# Designing a nanobody against a Comamonadaceae transcriptional regulator

An aspartate in a short loop lies at the centre of this site on the target, a transcriptional regulator from Comamonadaceae. It is flanked by charged helical residues and a patch of leucine and tyrosine side chains. The binder is a nanobody whose binding loops, CDR1, CDR2 and CDR3, all meet that aspartate.

Target sequence: MNLRSYLDLLPHGDIRKFAQRLCISSVYLQQLAARLDGRRPSPGLCRRIERETDGAVTLAELRPEDWMEIWPEIAESQSAAIVPA

Starting binder: QVQLVESGGGLVQAGASLRLSCAASGSTFDENIKAVGWYRQAPGKQRELVAAIYRRFGITNYADSVKGRFTISRDRAKNMVYLQMNSLKPEDTAVYYCNFKRYEDYRFEHSWGQGTQVTVSS

Predicted starting complex, target first:
């Protein structure tokens, strides 16, 4: 799911706690969720978001244009995890 | 190592209901398992997420095409994951796969069952 949708499912007040676990401001988190100015999280922040959302928000969702270049080992692993027919 | 076995698929008419079950066995350590869910794959199409439960906050996610009709649930005591499918449509026809998502070594890894066929006729 995208980051905006994930934040909308959080209990009230938990967005601040989530931003704290990511070591970013709540304002910056909301800006990332709104995708202001085509902003993308840094590679390190993408990994923290993926981990802290239990994989609900993926690297591909956060950086659709270049996630496979940044993490080729993860992209290759996810292709191998495709369930055969 | 988690082994997953799906059951409860079949042939039904449009508007019917089915309940899919997923039995999990083996190393079912809850601390490493971050999400459980159901995926489906129709012939000639990519596998898609149907529903998931994420460990943190108990957040559920549904594909837009199934919202309001499908419900995912989990029984941790029995190591079961369920998908209640109501108001079934022909476009729901697919093989349904149970999935456990584990986080290890800074990456997510998936465990899959063999799948159960759901066929919805008009």
């Amino acid at each position: 799911m995208n980051l905006r949708s994930y934040l909308d499912l959080l209990p009230h007040g938990d967005i601040r706690k989530f931003a704290q676990r990511l070591c970013i401001s709540s304002v910056y988190l909301q800006q990332l969720a709104a995708r202001l100015d085509g902003r993308r999280p840094s590679p390190g922040l993408c990994r923290r978001i993926e981990r802290e959302t239990d994989g609900a928000v993926t690297l591909a969702e956060l950086r659709p244009e270049d996630w496979m270049e940044i993490w080729p080992e993860i992209a290759e692993s996810q292709s191998a995890a495709i369930v055969p027919a | 190592q988690v082994q997953l076995v799906e059951s409860g698929g079949g042939l039904v008419q449009a508007g019917a209901s089915l309940r899919l079950s997923c039995a999990a066995s083996g190393s079912t350590f809850d601390e490493n398992i971050k999400a459980v869910g159901w995926y489906r794959q129709a012939p000639g199409k990519q596998r898609e997420l149907v529903a998931a439960i994420y460990r943190r906050f108990g957040i559920t996610n549904y594909a837009d095409s199934v919202k309001g009709r499908f419900t995912i649930s989990r029984d941790r005591a029995k190591n079961m994951v369920y998908l209640q499918m109501n108001s079934l449509k022909p476009e729901d026809t697919a093989v349904y796969y149970c999935n456990f998502k584990r986080y290890e070594d800074y990456r997510f890894e998936h465990s899959w069952g063999q799948g159960t066929q759901v066929t919805v006729s008009s």

Every structure here is a computed model, and every binding outcome is a prediction from such models rather than a measurement. Numbering runs sequentially along each chain, without an antibody scheme. Each variant swaps binder residues in the parent, the best design so far, and the swaps carry forward only if it becomes the new parent.

## 1. p.Ile59Val

Think of p.Ile59Val as a neutral swap for predicted binding, leaving the parent in place. In CDR2, Ile59 rests against the target's Tyr6, Leu9 and Leu10. Valine, one carbon shorter, loses Leu10 but apparently still covers enough of this hydrophobic patch.

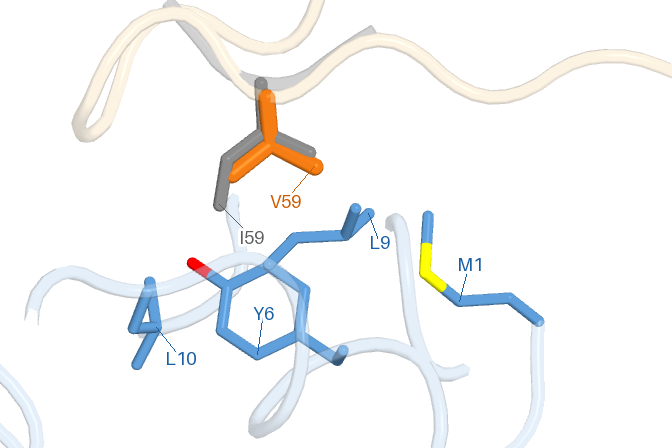
The p.Ile59Val swap, old side chain gray and new orange, with target Met1, Tyr6, Leu9 and Leu10 in blue. Each close-up shows one of several predicted models, with close polar atoms joined by dashes; a bond that most other predictions lack is treated as absent in the text.

## 2. p.Tyr54Ile, p.Ile59Thr and p.Tyr106Phe

As long as p.Tyr54Ile, p.Ile59Thr and p.Tyr106Phe are included together, the binder is predicted to fall far short of the parent. Beforehand, CDR2's Tyr54 touches target Met1, Asp54 and Ala56, Ile59 covers the hydrophobic patch, and CDR3's Tyr106 hydrogen-bonds through its backbone to target Arg47. The variant has no reliable placement, and no single swap can be blamed.

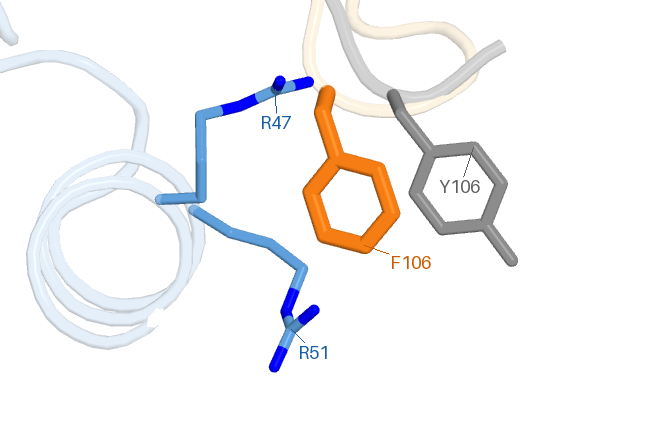
The p.Tyr106Phe swap, overlaid on the parent's pose, with target Arg47 and Arg51.

## 3. p.Tyr54Arg

Taken alone, p.Tyr54Arg is expected to make binding much weaker than the parent's. Arginine might seem a natural partner for target Asp54, yet no trustworthy complex emerges. The tyrosine ring probably supplies a fit against the target's loop that a flexible, charged chain cannot.

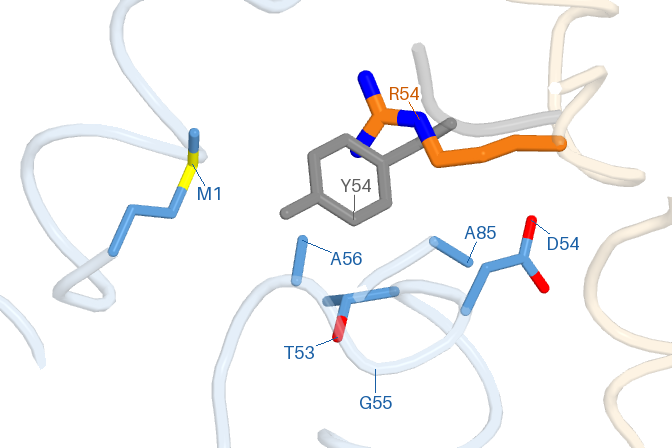
The p.Tyr54Arg swap near target Met1, Asp54 and Ala56.

## 4. p.Thr60Ile

Benchmarked against the parent, p.Thr60Ile ranks higher for predicted binding, and this variant becomes the new parent. Both threonine and isoleucine at this CDR2 position only graze target Leu9, so the contacts do not explain the gain.

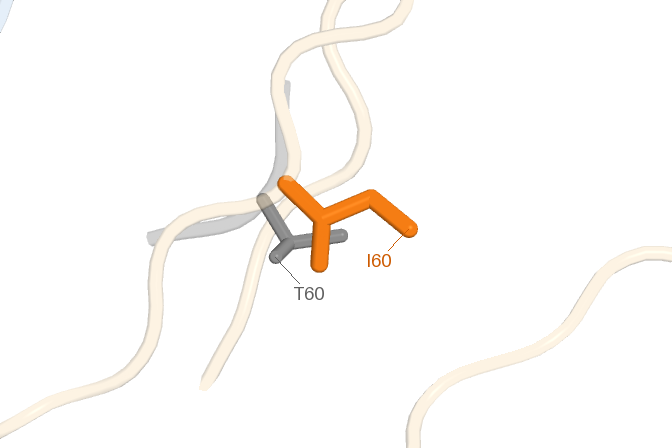
The p.Thr60Ile swap, with no target residue near enough to draw.

## 5. p.Arg56Leu, p.Phe57Glu and p.Tyr106Glu

What p.Arg56Leu, p.Phe57Glu and p.Tyr106Glu do together is reduce predicted binding. In CDR2, Leu56 keeps a backbone hydrogen bond to target Asp54 but loses arginine's salt bridge to target Glu52. Its neighbour Glu57 trades the ring's contacts with target Asp14 and Phe18 for a salt bridge to target Arg21. Binder Glu106 retains the backbone bond to target Arg47. Lost aromatic packing may contribute, but the effects are not separated.

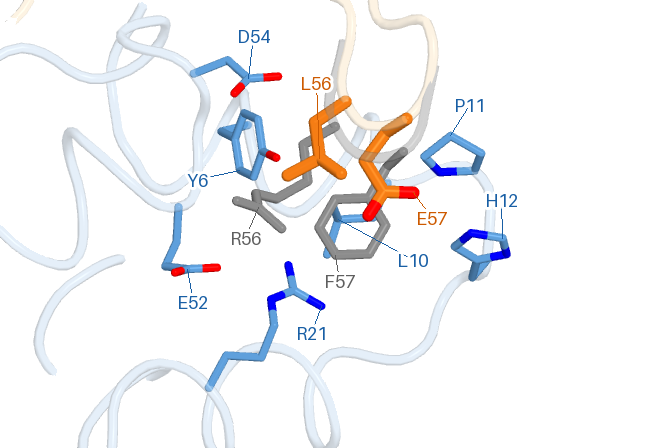
The p.Phe57Glu and p.Arg56Leu swaps with target Leu10, Arg21, Glu52 and Asp54.

## 6. p.Tyr103Phe

Think of p.Tyr103Phe as a large downgrade to predicted binding. CDR3's Tyr103 lies against target Arg51, and removing just its hydroxyl leaves the binder without a dependable docking position. The parent shows no hydrogen bond from that hydroxyl to the target, so the size of the loss is unexplained.

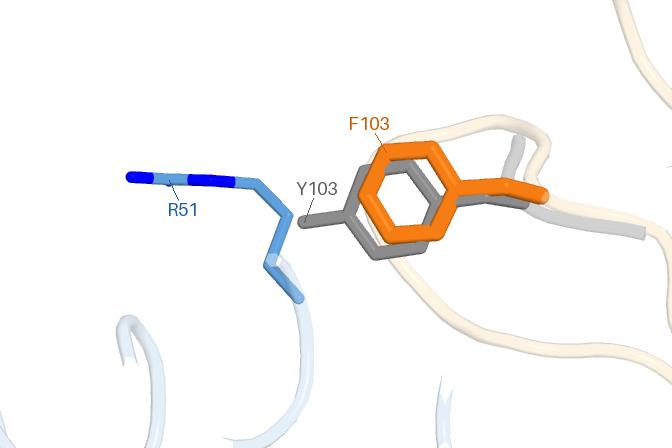
The p.Tyr103Phe swap, overlaid on the parent's pose, with target Arg51.

## 7. p.Phe108Lys

As long as it carries p.Phe108Lys, the binder is expected to underperform the parent badly. CDR3's Phe108 nestles against target Glu50, Arg51, Asp54 and Gly55, where helix meets loop. With lysine, the binding arrangement becomes uncertain. Despite its acidic residues, this surface seems to prefer a flat ring to a positive charge.

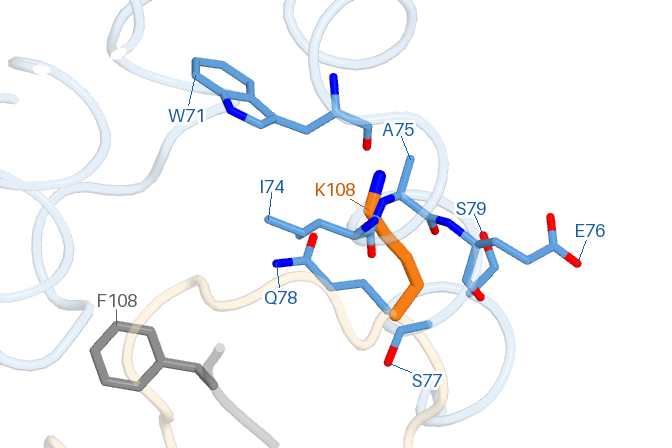
The p.Phe108Lys swap, overlaid on the parent's pose, with target Trp71, Ile74 and Ser77.

## 8. p.Tyr54Gln

On its own, p.Tyr54Gln gives a variant predicted to bind far less tightly than the parent. The parent's Tyr54 leans on target Asp54 and Ala56, whereas the variant cannot be placed with confidence. Glutamine, like arginine, can form hydrogen bonds, which suggests that the missing feature is the ring.

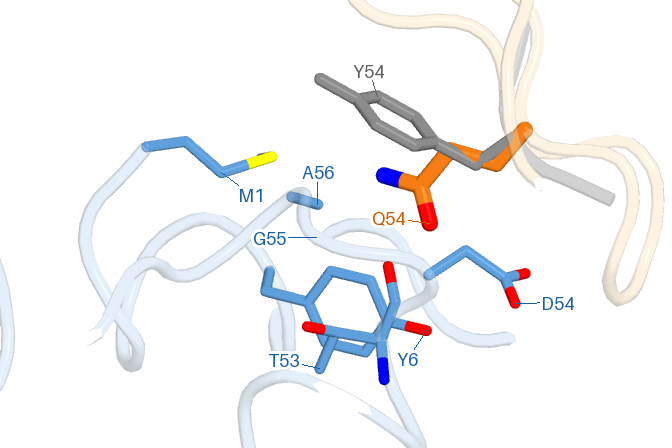
The p.Tyr54Gln swap, overlaid on the parent's pose, with target Met1, Asp54 and Ala56.

## 9. p.Phe108Asp

Compared with the parent, the p.Phe108Asp variant ranks far lower for computed binding. No convincing complex forms. Aspartate removes the ring and would bring negative charge near target Glu50 and Asp54. Since lysine also fares poorly, lost packing is a likelier shared cause than the sign of the charge.

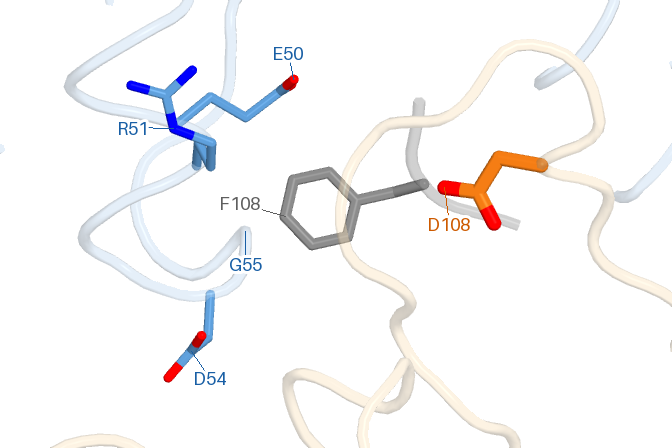
The p.Phe108Asp swap, overlaid on the parent's pose, with target Glu50, Arg51, Asp54 and Gly55.

## 10. p.Asn61Gly, p.Tyr103Glu and p.Arg107Ile

What p.Asn61Gly, p.Tyr103Glu and p.Arg107Ile do, basically, is weaken modelled binding. CDR2's Gly61 gives up most of asparagine's contact with target Met1, and CDR3's Ile107 loses arginine's faint touch on target Glu73 and Ser77. Binder Glu103 gains a salt bridge to target Arg51, which binder Tyr106 now also meets. The gains apparently fail to compensate, though the costly swap is unknown.

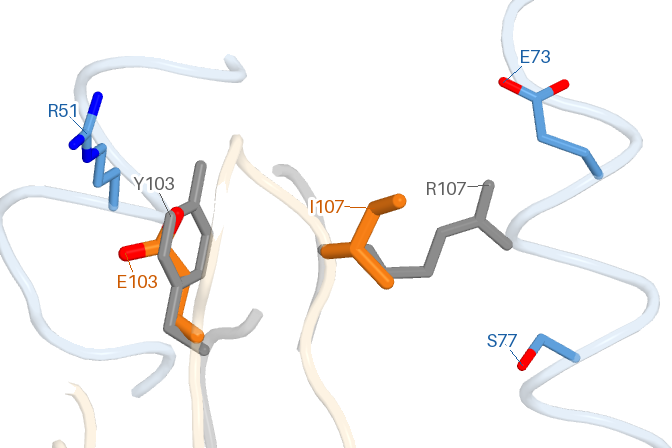
The p.Tyr103Glu and p.Arg107Ile swaps with target Arg51, Glu73 and Ser77.

## 11. p.Tyr106Glu

Think of p.Tyr106Glu as making little difference to predicted binding. Either residue bonds to target Arg47 through the binder's backbone, which probably explains the tolerance. This points to the CDR2 swaps as the likelier source of the loss in variant 5.

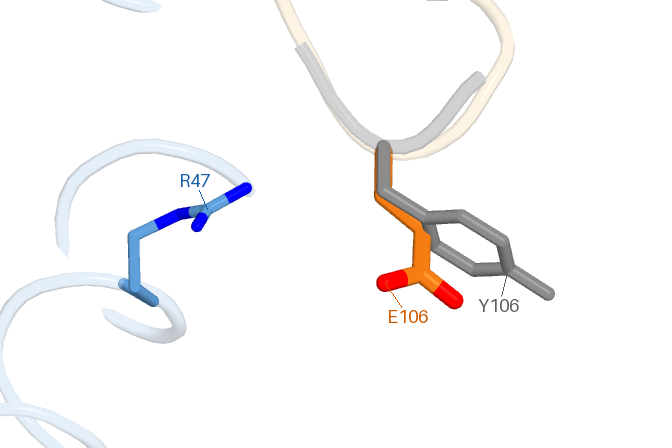
The p.Tyr106Glu swap beside target Arg47.

## 12. p.Phe57Val

As long as p.Phe57Val is present, the binder is predicted to trail the parent. Binder Phe57 spans target Leu10, Asp14 and Phe18, while valine reaches only Leu10. Being hydrophobic appears insufficient here without the reach of a large side chain.

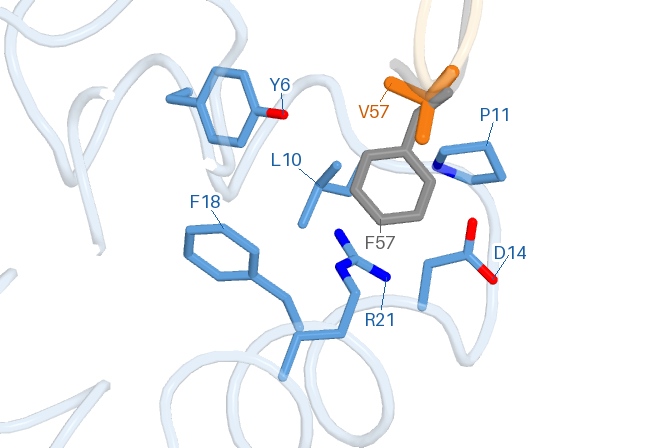
The p.Phe57Val swap with target Leu10, Asp14, Phe18 and Arg21.

## 13. p.Ile60Tyr

Taken alone, p.Ile60Tyr may well loosen binding relative to the parent, according to the prediction. Tyrosine, like isoleucine, merely brushes target Leu9. The contacts again offer no explanation, although an effect on the shape of CDR2 is possible.

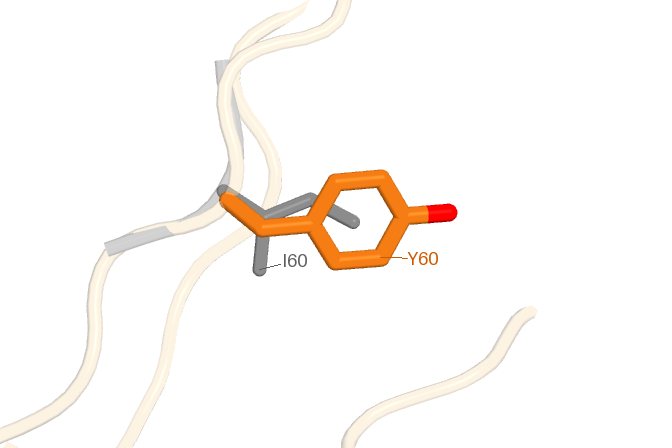
The p.Ile60Tyr swap, with no target residue within drawing range.

## 14. p.Arg56Thr

Benchmarked against the parent, the p.Arg56Thr variant ranks higher for predicted binding and replaces it. Binder Arg56 forms a salt bridge with target Glu52 but sits near the like charge of target Arg21. Threonine gives up that bridge, keeps the backbone bond to target Asp54 and adds a side-chain hydrogen bond to it. Binder Phe57 also settles against target Lys17 and Arg21.

Relief of repulsion, the new bond and the broader ring contact may all help. Leucine in variant 5 also removes the charge, but it has no hydroxyl, and that variant lacks the neighbouring ring.

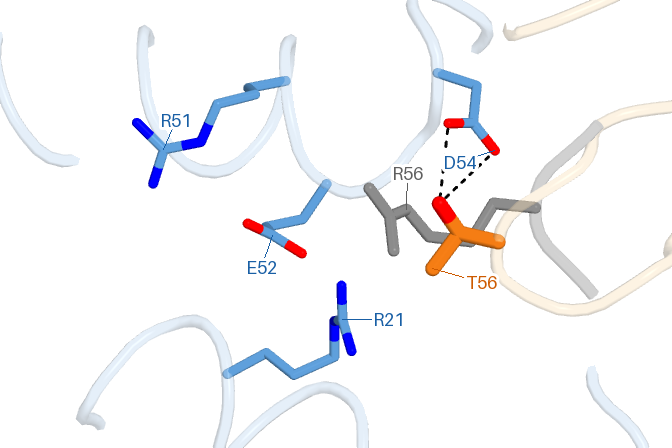
The p.Arg56Thr swap with target Arg21, Arg51, Glu52 and Asp54.

## 15. p.Ile59Val, p.Lys101Arg and p.Tyr106Gln

What p.Ile59Val, p.Lys101Arg and p.Tyr106Gln do jointly is boost predicted binding, so all carry forward. CDR3's Arg101 keeps lysine's hydrogen bonds to the backbone of target Asp54 and Gly55, and adds packing against Gly55. Binder Val59 retains target Tyr6, Leu9 and Leu10, and binder Gln106 preserves the backbone bond to target Arg47. Arginine's broad, flat tip is a plausible contributor, but no variant isolates it.

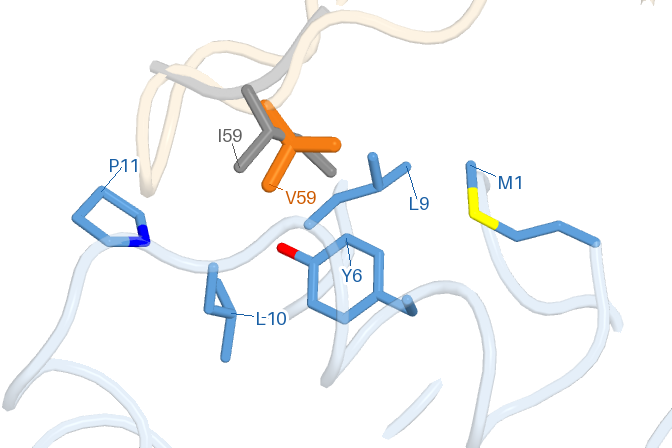
The p.Ile59Val swap with target Tyr6, Leu9, Leu10 and Pro11.

## 16. p.Lys34Arg

Think of p.Lys34Arg as neutral for computed binding, so the parent stays. CDR1's Lys34 touches target Asp54. Arginine adds a salt bridge to it and a hydrogen bond to the backbone of target Arg51. The cost of stripping water from these polar groups may cancel the benefit.

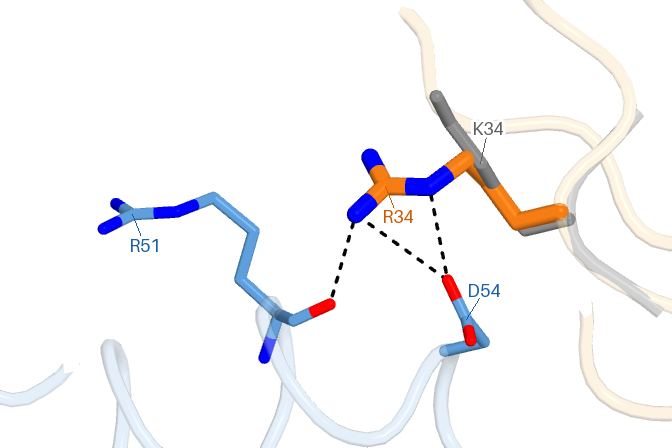
The p.Lys34Arg swap with target Arg51 and Asp54.

## 17. p.Tyr103Asp

With p.Tyr103Asp included, the binder is expected to track the parent closely, and the swap is not kept. Aspartate replaces ring packing on target Arg51 with a salt bridge. That arginine gains a backbone hydrogen bond from binder Gln106 but loses contact with binder Phe108, while the binder's own framework Arg47 meets target Ile82. Charge pairing seems able to stand in for tyrosine here.

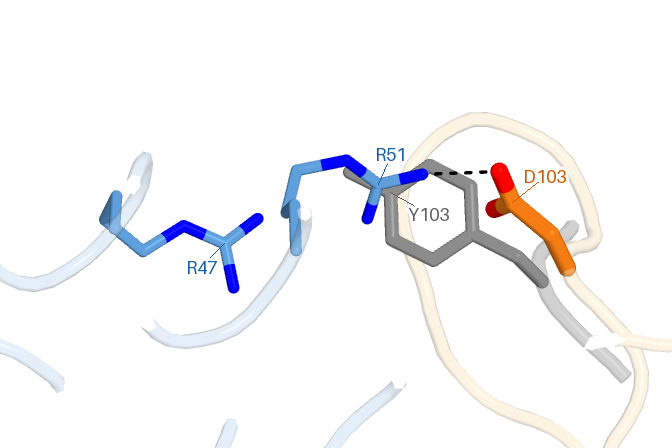
The p.Tyr103Asp swap with target Arg47 and Arg51.

## The final design and what the target wants

The best design is variant 15, carrying p.Arg56Thr, p.Ile59Val, p.Thr60Ile, p.Lys101Arg and p.Tyr106Gln. Its predicted binding is far better than the starting binder's, and its interface is confidently modelled.

Final sequence: QVQLVESGGGLVQAGASLRLSCAASGSTFDENIKAVGWYRQAPGKQRELVAAIYRTFGVINYADSVKGRFTISRDRAKNMVYLQMNSLKPEDTAVYYCNFRRYEDQRFEHSWGQGTQVTVSS

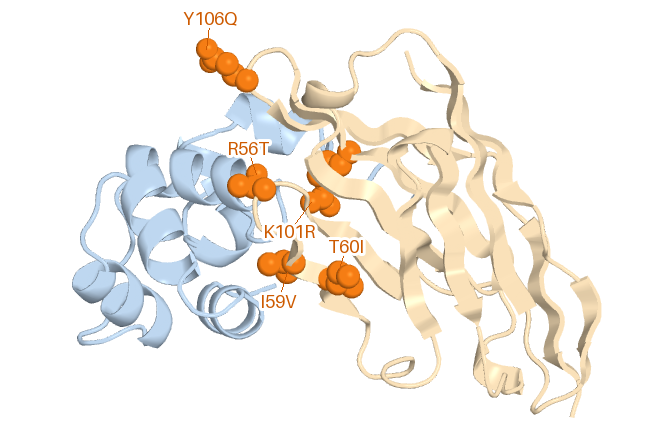
The whole final complex, target pale blue and binder pale orange, with side chains that differ from the start as orange spheres.

The predictions favor a binder that surrounds the target's Asp54 loop with aromatic rings and hydrogen bonds. Binder Tyr54 and Phe108 provide the rings, while Thr56 and Arg101 provide bonds, though Arg101 is tested only in combination. Against the target's hydrophobic patch, they favor the large Phe57 and either valine or isoleucine at binder position 59. Isoleucine is preferred at 60, for unclear reasons.

Binder position 106 tolerates varied side chains, 34 accepts lysine or arginine, and 103 accepts tyrosine or aspartate. The predictions argue against phenylalanine at 103, a small side chain at 57, arginine at 56 beside target Arg21, and trading the rings at binder positions 54 and 108 for charged or polar chains, even where a salt bridge looks within reach.